# Substitutions in a nanobody against a DNA methyltransferase target

The target is methylated-DNA--protein-cysteine methyltransferase from Actinomycetota.

Target sequence: MRVQSLAVPQATICLSAFTSPLGPMTLAAATGEGLPEGGAVVGTWFDGQRHDRAGLTSDARPVAPGAADEPPVLAQARAWLERYFDGEDPGPTPGLAVAGTDFQQRVWERLRTIPRGQTTTYGRIAADLAAATGRPASARAVGVAVGRNPVSVLVPCHRVIRANGALTGYAGGPERKAALLRLEGFVVLV

Starting nanobody, numbered sequentially along the chain: QVQLVESGGGMVQPGGSLRLSCAASGFTFSDGHMSWVRRAPGKGPEWVSTIIGGTGISSYAESVEGRFTISRDNAKNTLYLQMNSLKPEDTALYYCAKIIARSFNDIKDYWGQGTQVTVSS

Predicted starting complex, target first:
Amino acid sequence: MRVQSLAVPQATICLSAFTSPLGPMTLAAATGEGLPEGGAVVGTWFDGQRHDRAGLTSDARPVAPGAADEPPVLAQARAWLERYFDGEDPGPTPGLAVAGTDFQQRVWERLRTIPRGQTTTYGRIAADLAAATGRPASARAVGVAVGRNPVSVLVPCHRVIRANGALTGYAGGPERKAALLRLEGFVVLV
Amino acid sequence: QVQLVESGGGMVQPGGSLRLSCAASGFTFSDGHMSWVRRAPGKGPEWVSTIIGGTGISSYAESVEGRFTISRDNAKNTLYLQMNSLKPEDTALYYCAKIIARSFNDIKDYWGQGTQVTVSS
């Protein structure tokens, strides 16, 4: 499914809250035919981050965390985030179904391969994608796609840094990026 | 009590090699990530390399990639940095560092005193 979150015309989008140590977050899932049982995560955002809730329609329905009508995948995402912020490596994310161009999805899939506590650069991702696809990719284009990541923390765009080590370019801001990297055991220098 | 003690620094000519060591105690060595950080004269600290606990997967700053290799010996509780093809720009005080993060509200930074590397003719 090209744009999994919105590829099913009858998909229902539910939102639930998560209180993180780095500020409140909104978690989003799609449910319906053509999606996994229990739904798929279509987004997670720090409230007020750059591109917060990008691509969601106004008919997304808020549900209370832990309510009977909350899709099971959101409870799974919340549990994953709770373990993550408790300093654990929570393992695989719940199922994701995110909207994006082919290039964006390739970038985001590459992000998912960056191990906890490691970083890479925009240039290295661009080189990897060019090698894998046979098409040119630039660090600048990668940076735009990385900044558009709709699944904060679960898709670890915070693990991409500039060649000089600078933490700019995170949709949640450099303070959150530094905090996430420190939680993962990566030494962050101010 | 966590202790990190770096050694192996010294003076070397450009193109030369050094191997730094960091003796670690006071934590379970194999569990966590460990890093090398350097501070060049007149500059702020610069991250050099990190090795991931468990898997041993490593990452490097672009300025040192292909020239430096991070490794560890879990039996000796020792972290290493093999530095090859050294340049004058690599002149710095090199620290090993450990962050112990038990939860978001329990994150502690540990640093050694550093070992000086000087690359000059």

All structures and binding effects described here come from computational prediction, not from laboratory measurement.

## 1. S103F

The binder's S103, in CDR3, rests against target D86. If the S103F variant were made, would it be expected to lose grip on the target?

Yes, its predicted grip loosens, and the starting design remains the incumbent. The variant cannot be placed on the target with confidence. A bulky, nonpolar ring is probably a poor neighbour for an aspartate that suits a small, polar serine.

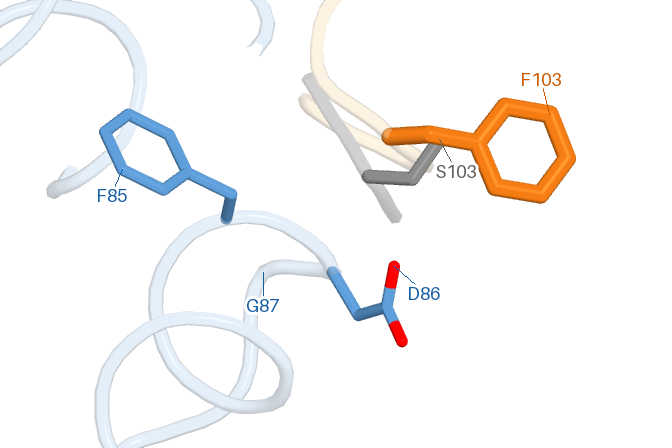
S103F beside target F85, D86 and G87, with the old side chain gray, the new one orange and target residues blue. Here and below, any dashes link polar atoms that lie close in one sampled model; the text follows the consensus of the predictions, so the two can differ.

## 2. A97Y

At the base of CDR3, the binder's A97 only grazes target V187. True or false: A97Y is predicted to make the nanobody a weaker binder.

False; its computed binding barely shifts, and the incumbent stays. Y97 and the binder's W47 now pack against target V187, while binder S35 and I99 lose touch with it. The gains and losses appear to cancel.

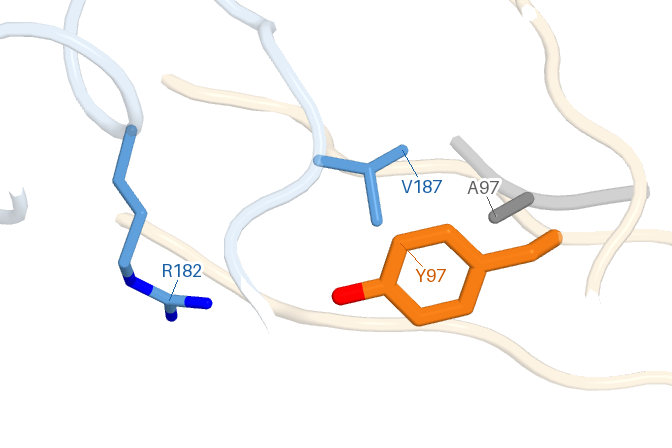
A97Y with target R182 and V187.

## 3. S58N

The binder's S58, in CDR2, makes marginal contact with target Q118. Is complex formation predicted to be favoured or disfavoured by S58N?

Neither; modelled formation is essentially unaffected, so serine is retained. N58 has no consistent partner on the target, which suggests that exchanging these two small polar residues matters little to the interface.

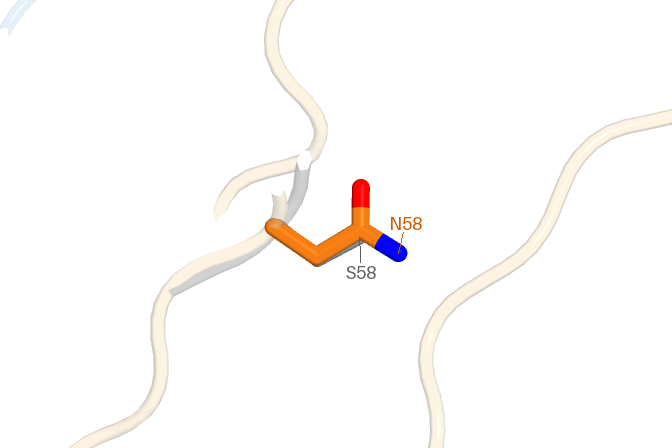
S58N, with the old binder laid onto the new pose and no target residue near enough to draw.

## 4. I99Y

In CDR3, the binder's I99 lies against target R182, G185 and V187. Should the I99Y variant be expected to bind worse than the incumbent?

Yes, it is predicted to bind worse and is set aside. No reliable bound arrangement emerges. A plausible reason is that the space over target G185 accommodates isoleucine but not a longer, rigid aromatic side chain.

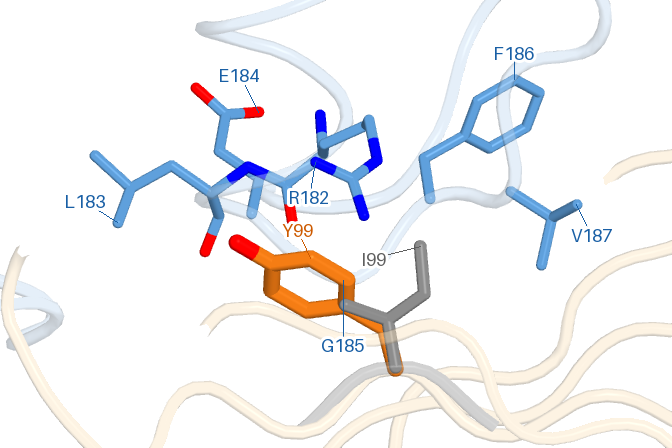
I99Y laid onto the earlier design's pose, with target residues R182 through V187.

## 5. H33N

The binder's H33, in CDR1, hydrogen-bonds to the backbone of target R116 and E184 and touches G117 and G185. Would H33N loosen the modelled grip?

No, the predicted grip tightens, and this variant becomes the incumbent. N33 keeps only the bond to the target's E184 backbone, but binder S59 gains hydrogen bonds to target Q118, including a backbone one. The compact amide may let neighbouring CDR2 settle more closely while still bonding to the target's main chain.

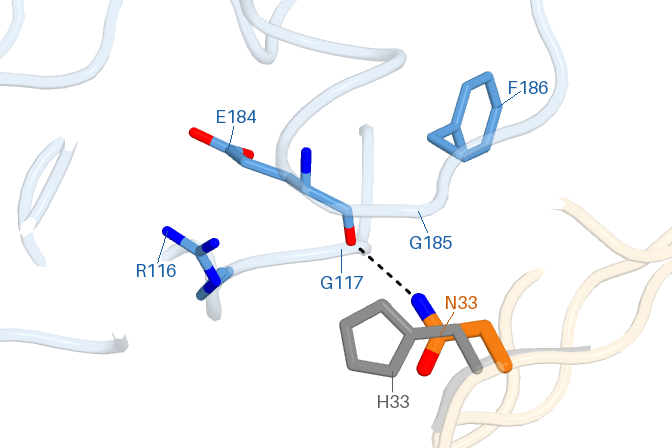
H33N among target R116, G117, E184, G185 and F186.

## 6. S103I

In the new incumbent, binder S103 just brushes target F85, D86 and L183. True or false: S103I weakens predicted binding.

True, and by a large margin, so serine stays. The variant has no dependable pose. As with phenylalanine, a larger hydrophobic residue seems to crowd or distort this part of CDR3. Light contact does not necessarily mean spare room.

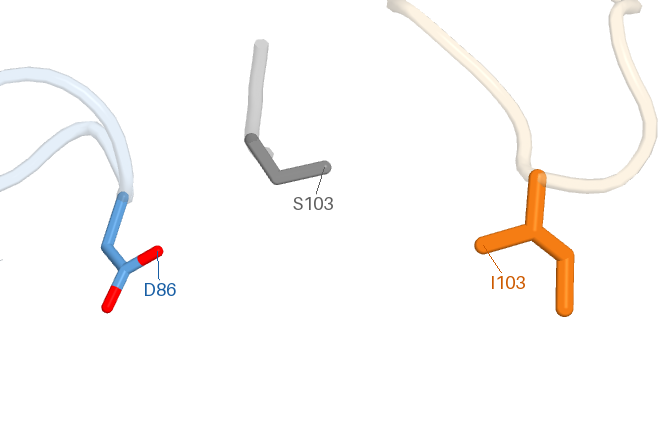
S103I laid onto the earlier design's pose, next to target D86.

## 7. I52L and D109W

The binder's I52, in CDR2, contacts target Q118, and its D109, in CDR3, forms a salt bridge with target R182. Do I52L and D109W together favour or disfavour the modelled complex?

They strongly disfavour it in the prediction, and neither is kept. The binder's placement becomes uncertain. Tryptophan cannot supply the negative charge that pairs with arginine, making it a natural suspect, but its effect cannot be separated from that of the leucine.

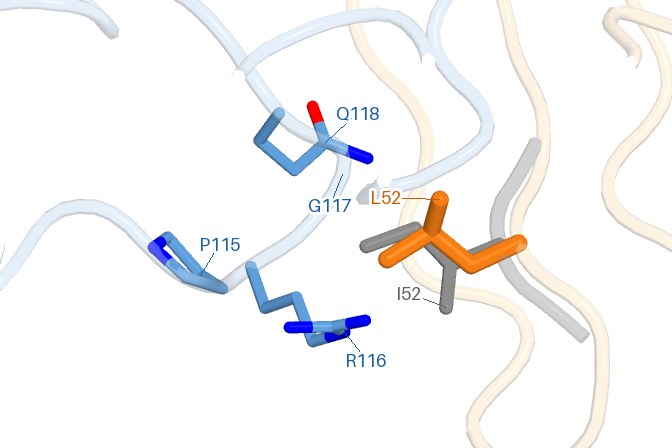
I52L laid onto the earlier design's pose, near target P115, R116, G117 and Q118.

## 8. F104I

The binder's F104, in CDR3, sits among target P21, L22, F85, A179 and L183, and shares a backbone-to-backbone hydrogen bond with F85. Should F104I be expected to bind worse than the incumbent?

No, it is predicted to bind better, and it is carried forward with H33N. I104 keeps the same partners and the backbone bond. Elsewhere, binder I57 loses its packing and backbone bond with target Q118, and binder S59 loses its backbone bond there too. The contacts therefore do not explain the gain, though isoleucine may fit this hydrophobic patch with less strain.

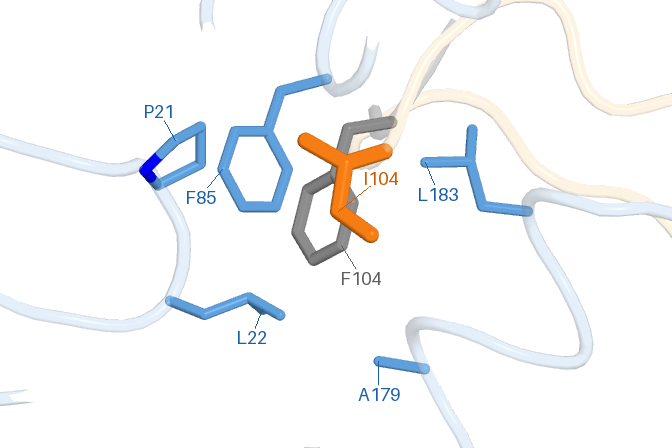
F104I with target P21, L22, F85, A179 and L183.

## 9. S35M

The binder's S35, in CDR1, lies against target V187. If the S35M variant were made, would its predicted hold on the target slacken?

Yes, greatly, and the incumbent stands. No convincing complex is modelled. Methionine could suit a valine chemically, but its long side chain probably lacks space where binder I99 also meets target V187.

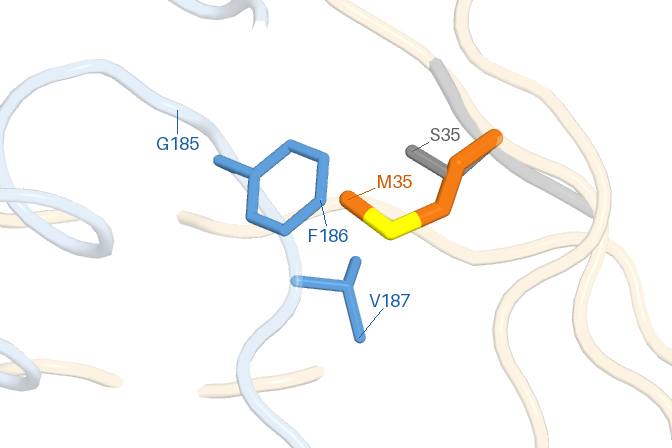
S35M laid onto the earlier design's pose, with target G185, F186 and V187.

## 10. I99S

Binder I99 still spans target R182, G185 and V187. True or false: I99S yields a weaker binder in the prediction.

True, computed binding weakens, and isoleucine is retained. S99 only skims those residues and target F186, although binder I57 regains its packing against target Q118. Serine seems to leave underfilled a site that tyrosine overfills, pointing to a preference for a medium-sized aliphatic residue.

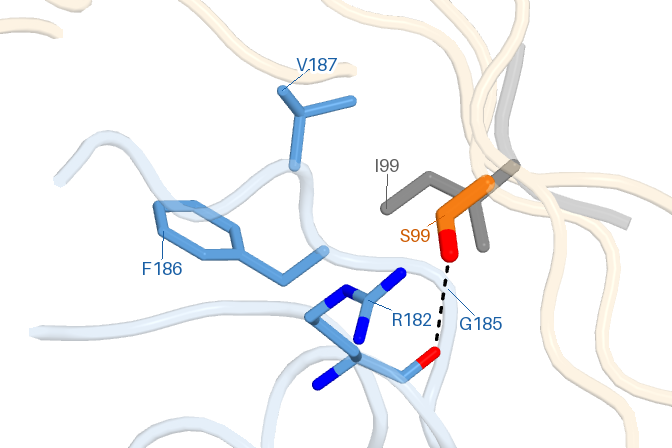
I99S with target R182, G185, F186 and V187.

## 11. S35K and A101L

Binder S35 touches target V187, while binder A101, in CDR3, touches target L183. Is complex formation expected to be helped or hindered by S35K with A101L?

It is predicted to be severely hindered, and both are dropped. There is no trustworthy pose to inspect. Lysine brings length and charge to a nonpolar contact where methionine also fares badly. That alone might account for the result, so the effect of A101L remains unknown.

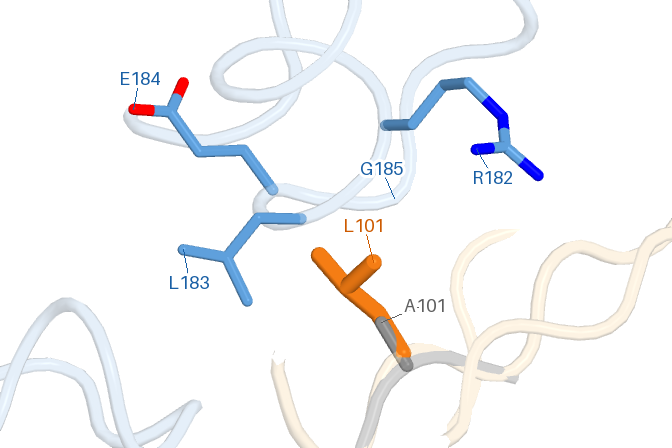
A101L laid onto the earlier design's pose, beside target R182, L183, E184 and G185.

## 12. T50L and I99Y

The binder's T50, in CDR2, lightly touches target G117 and F186, and its I99 covers target R182, G185 and V187. Should a variant with T50L and I99Y bind worse than the incumbent?

Yes, its predicted binding is far worse, so the incumbent is unchanged. Its position on the target is unresolved. I99Y is already unfavourable alone in the starting design and probably contributes here, while the share due to T50L is not isolated.

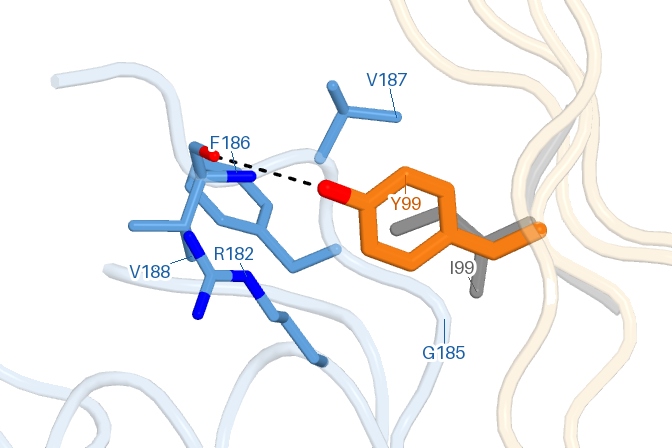
I99Y with target R182, G185, F186, V187 and V188.

## 13. I52D and D109E

Binder I52 leans on target Q118, and binder D109 pairs with target R182. Would a variant carrying I52D and D109E lose grip on the target?

No, its predicted grip becomes much tighter, and both substitutions join H33N and F104I in the incumbent. E109 preserves the salt bridge, while D52 scarcely reaches target Q118. Binder I57 now packs against target P115 and Q118 and makes a backbone hydrogen bond to Q118.

Glutamate's extra reach may improve the charge pairing, and a smaller, polar residue at binder position 52 may let CDR2 lie closer to the target loop. Neither substitution is tested alone, so the credit belongs to the pair.

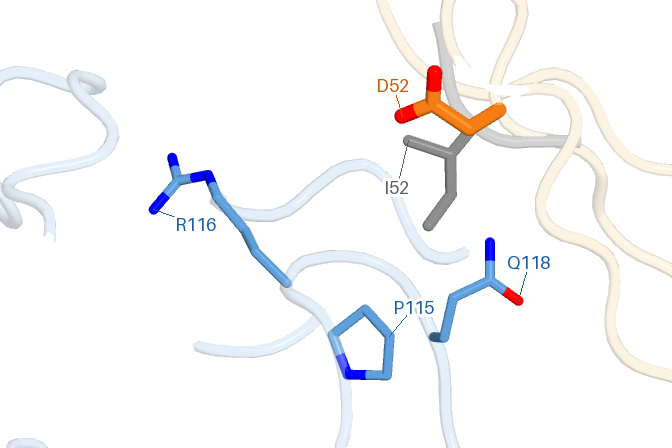
I52D near target P115, R116 and Q118.

## 14. N105L

In CDR3, the binder's N105 makes only glancing contact with target P21. True or false: N105L lowers the expected affinity.

False; predicted affinity hardly moves, and asparagine stays. L105 does pack against target P21, as a nonpolar side chain readily can with a proline ring. The contact may be too peripheral to add much.

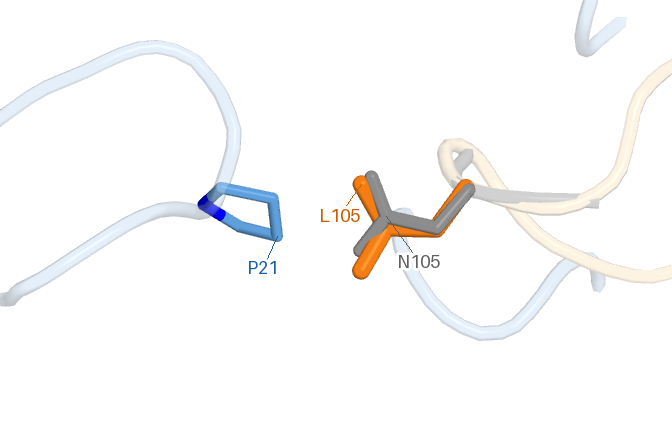
N105L beside target P21.

## 15. N33S and S103L

Binder N33 now nestles against target G117 and G185 and hydrogen-bonds to their backbones, while binder S103 contacts target D86. Is the complex favoured or disfavoured by N33S with S103L?

It is predicted to be heavily disfavoured, and the pair is discarded. S33 retains only faint contact with target G117, Q118 and G185. L103 still meets target D86, but binder I104 loses its backbone bond to target F85. Serine may be too short to bridge the glycines, and leucine may disturb CDR3 as other large residues at 103 seem to. Either could dominate.

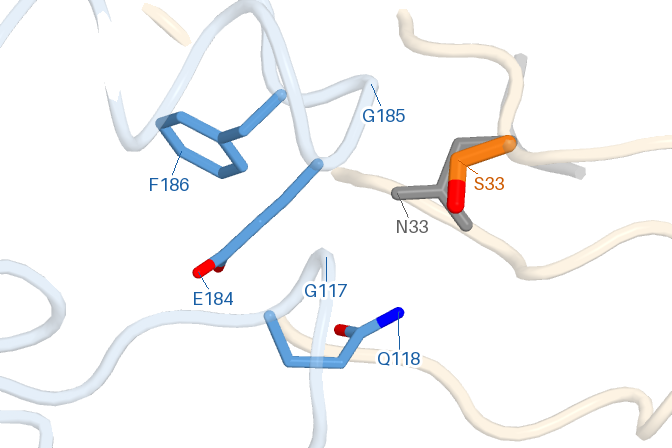
N33S with target G117, Q118, E184, G185 and F186.

## 16. S59Q and I99D

The binder's S59, in CDR2, hydrogen-bonds to target Q118 through both backbone and side chain, and its I99 rests on target R182, G185 and V187. Should S59Q with I99D bind less well than the incumbent?

Yes, far less well by prediction, and neither is adopted. Q59 bonds to target T119 instead, and D99 keeps only target V187. Binder I57 loses its contact with target P115 and its backbone bond to Q118, while binder E62 loses its hydrogen bond to target T121. The longer glutamine may displace CDR2, and aspartate probably replaces isoleucine's nonpolar surface poorly, but their shares are unknown.

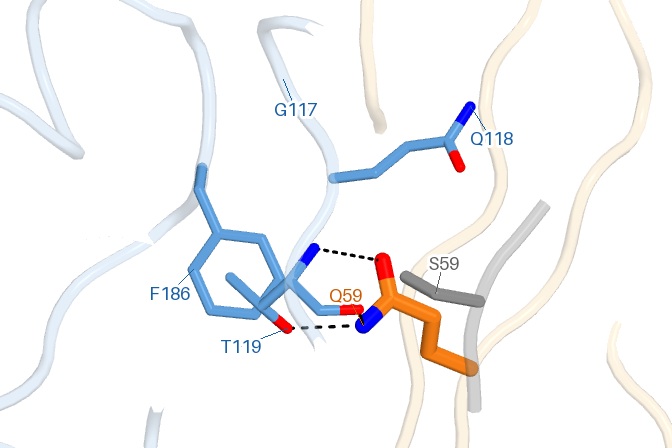
S59Q with target G117, Q118, T119 and F186.

## 17. S30D

The binder's S30, in CDR1, has no lasting contact with the target. Would the S30D variant be expected to lose grip?

No, its modelled grip stays about the same, and the incumbent is kept. D30 likewise finds no partner, which probably explains why the added charge is tolerated. Binder E62 stops packing against target T121, at no evident cost.

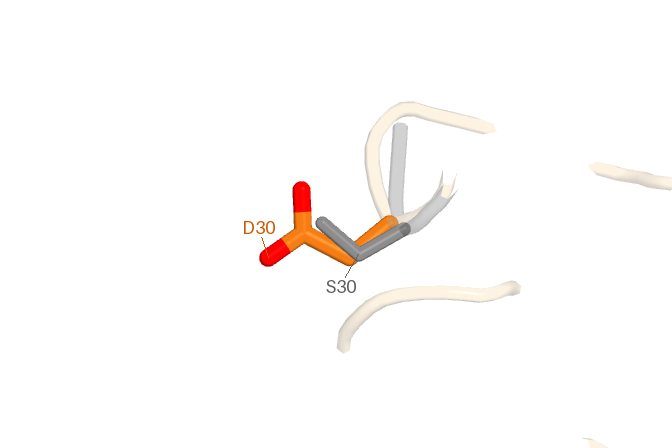
S30D, with no target residue close enough to be shown.

## 18. N33R and T50N

Binder N33 bonds to the backbones of target G117 and G185, and binder T50 now packs against target F186. Do N33R and T50N together favour or disfavour complex formation?

They strongly disfavour it in the computed comparison, and neither is carried forward. R33 touches both glycines but bonds only to G117, and N50 still meets target F186. Binder W47 gains contact with target G165, yet binder I57 and S59 lose their backbone bonds to target Q118, and I57 leaves target P115. Arginine's bulk, a more polar residue against the phenyl ring, or both may shift CDR2 out of place.

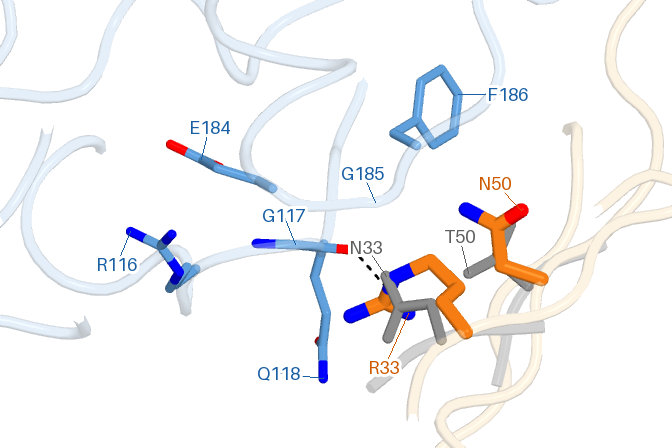
N33R and T50N with target R116, G117, Q118, E184, G185 and F186.

## What the target asks of a binder

The best design overall is variant 13, which carries H33N, I52D, F104I and D109E. It is predicted to bind far better than the start, with a confidently modelled interface.

Its sequence: QVQLVESGGGMVQPGGSLRLSCAASGFTFSDGNMSWVRRAPGKGPEWVSTIDGGTGISSYAESVEGRFTISRDNAKNTLYLQMNSLKPEDTALYYCAKIIARSINDIKEYWGQGTQVTVSS

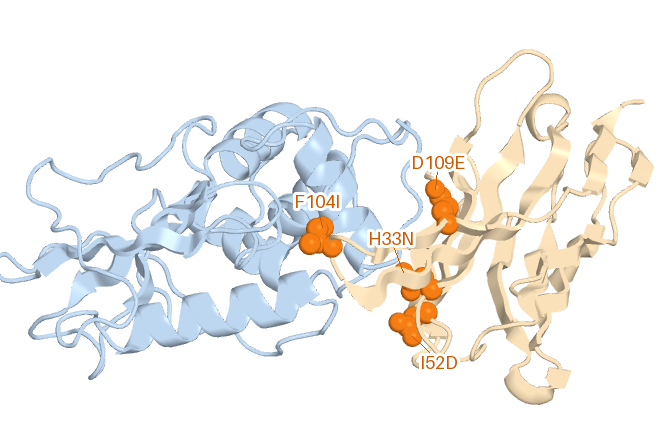
The whole final complex, with the target pale blue, the binder pale orange and side chains that differ from the start as orange spheres.

In CDR3, the predictions favour medium-sized aliphatic side chains at two sites: I104 in the patch formed by target P21, L22, F85, A179 and L183, and I99 over target R182, G185 and V187. The binder's framework extends this nonpolar surface, with W47 on target F186 and V37, P45 and W111 on target L189.

Along the target's loops, they favour compact polar residues. Binder N33 bridges the backbones of target G117 and G185, while binder S59 and the I57 backbone bond to target Q118. The acidic binder residues D52 and E109 are favoured as a pair, with E109 meeting target R182. Binder E65 supplies another salt bridge, to target R124.

The predictions argue against bulky replacements for binder S35 and S103, and against tyrosine or serine at 99. Paired substitutions also suggest, less directly, avoiding a loss of negative charge at 109 or a shorter or much longer residue at 33. The substitutions tried at binder positions 30, 58, 97 and 105 make little predicted difference, even where they add a contact.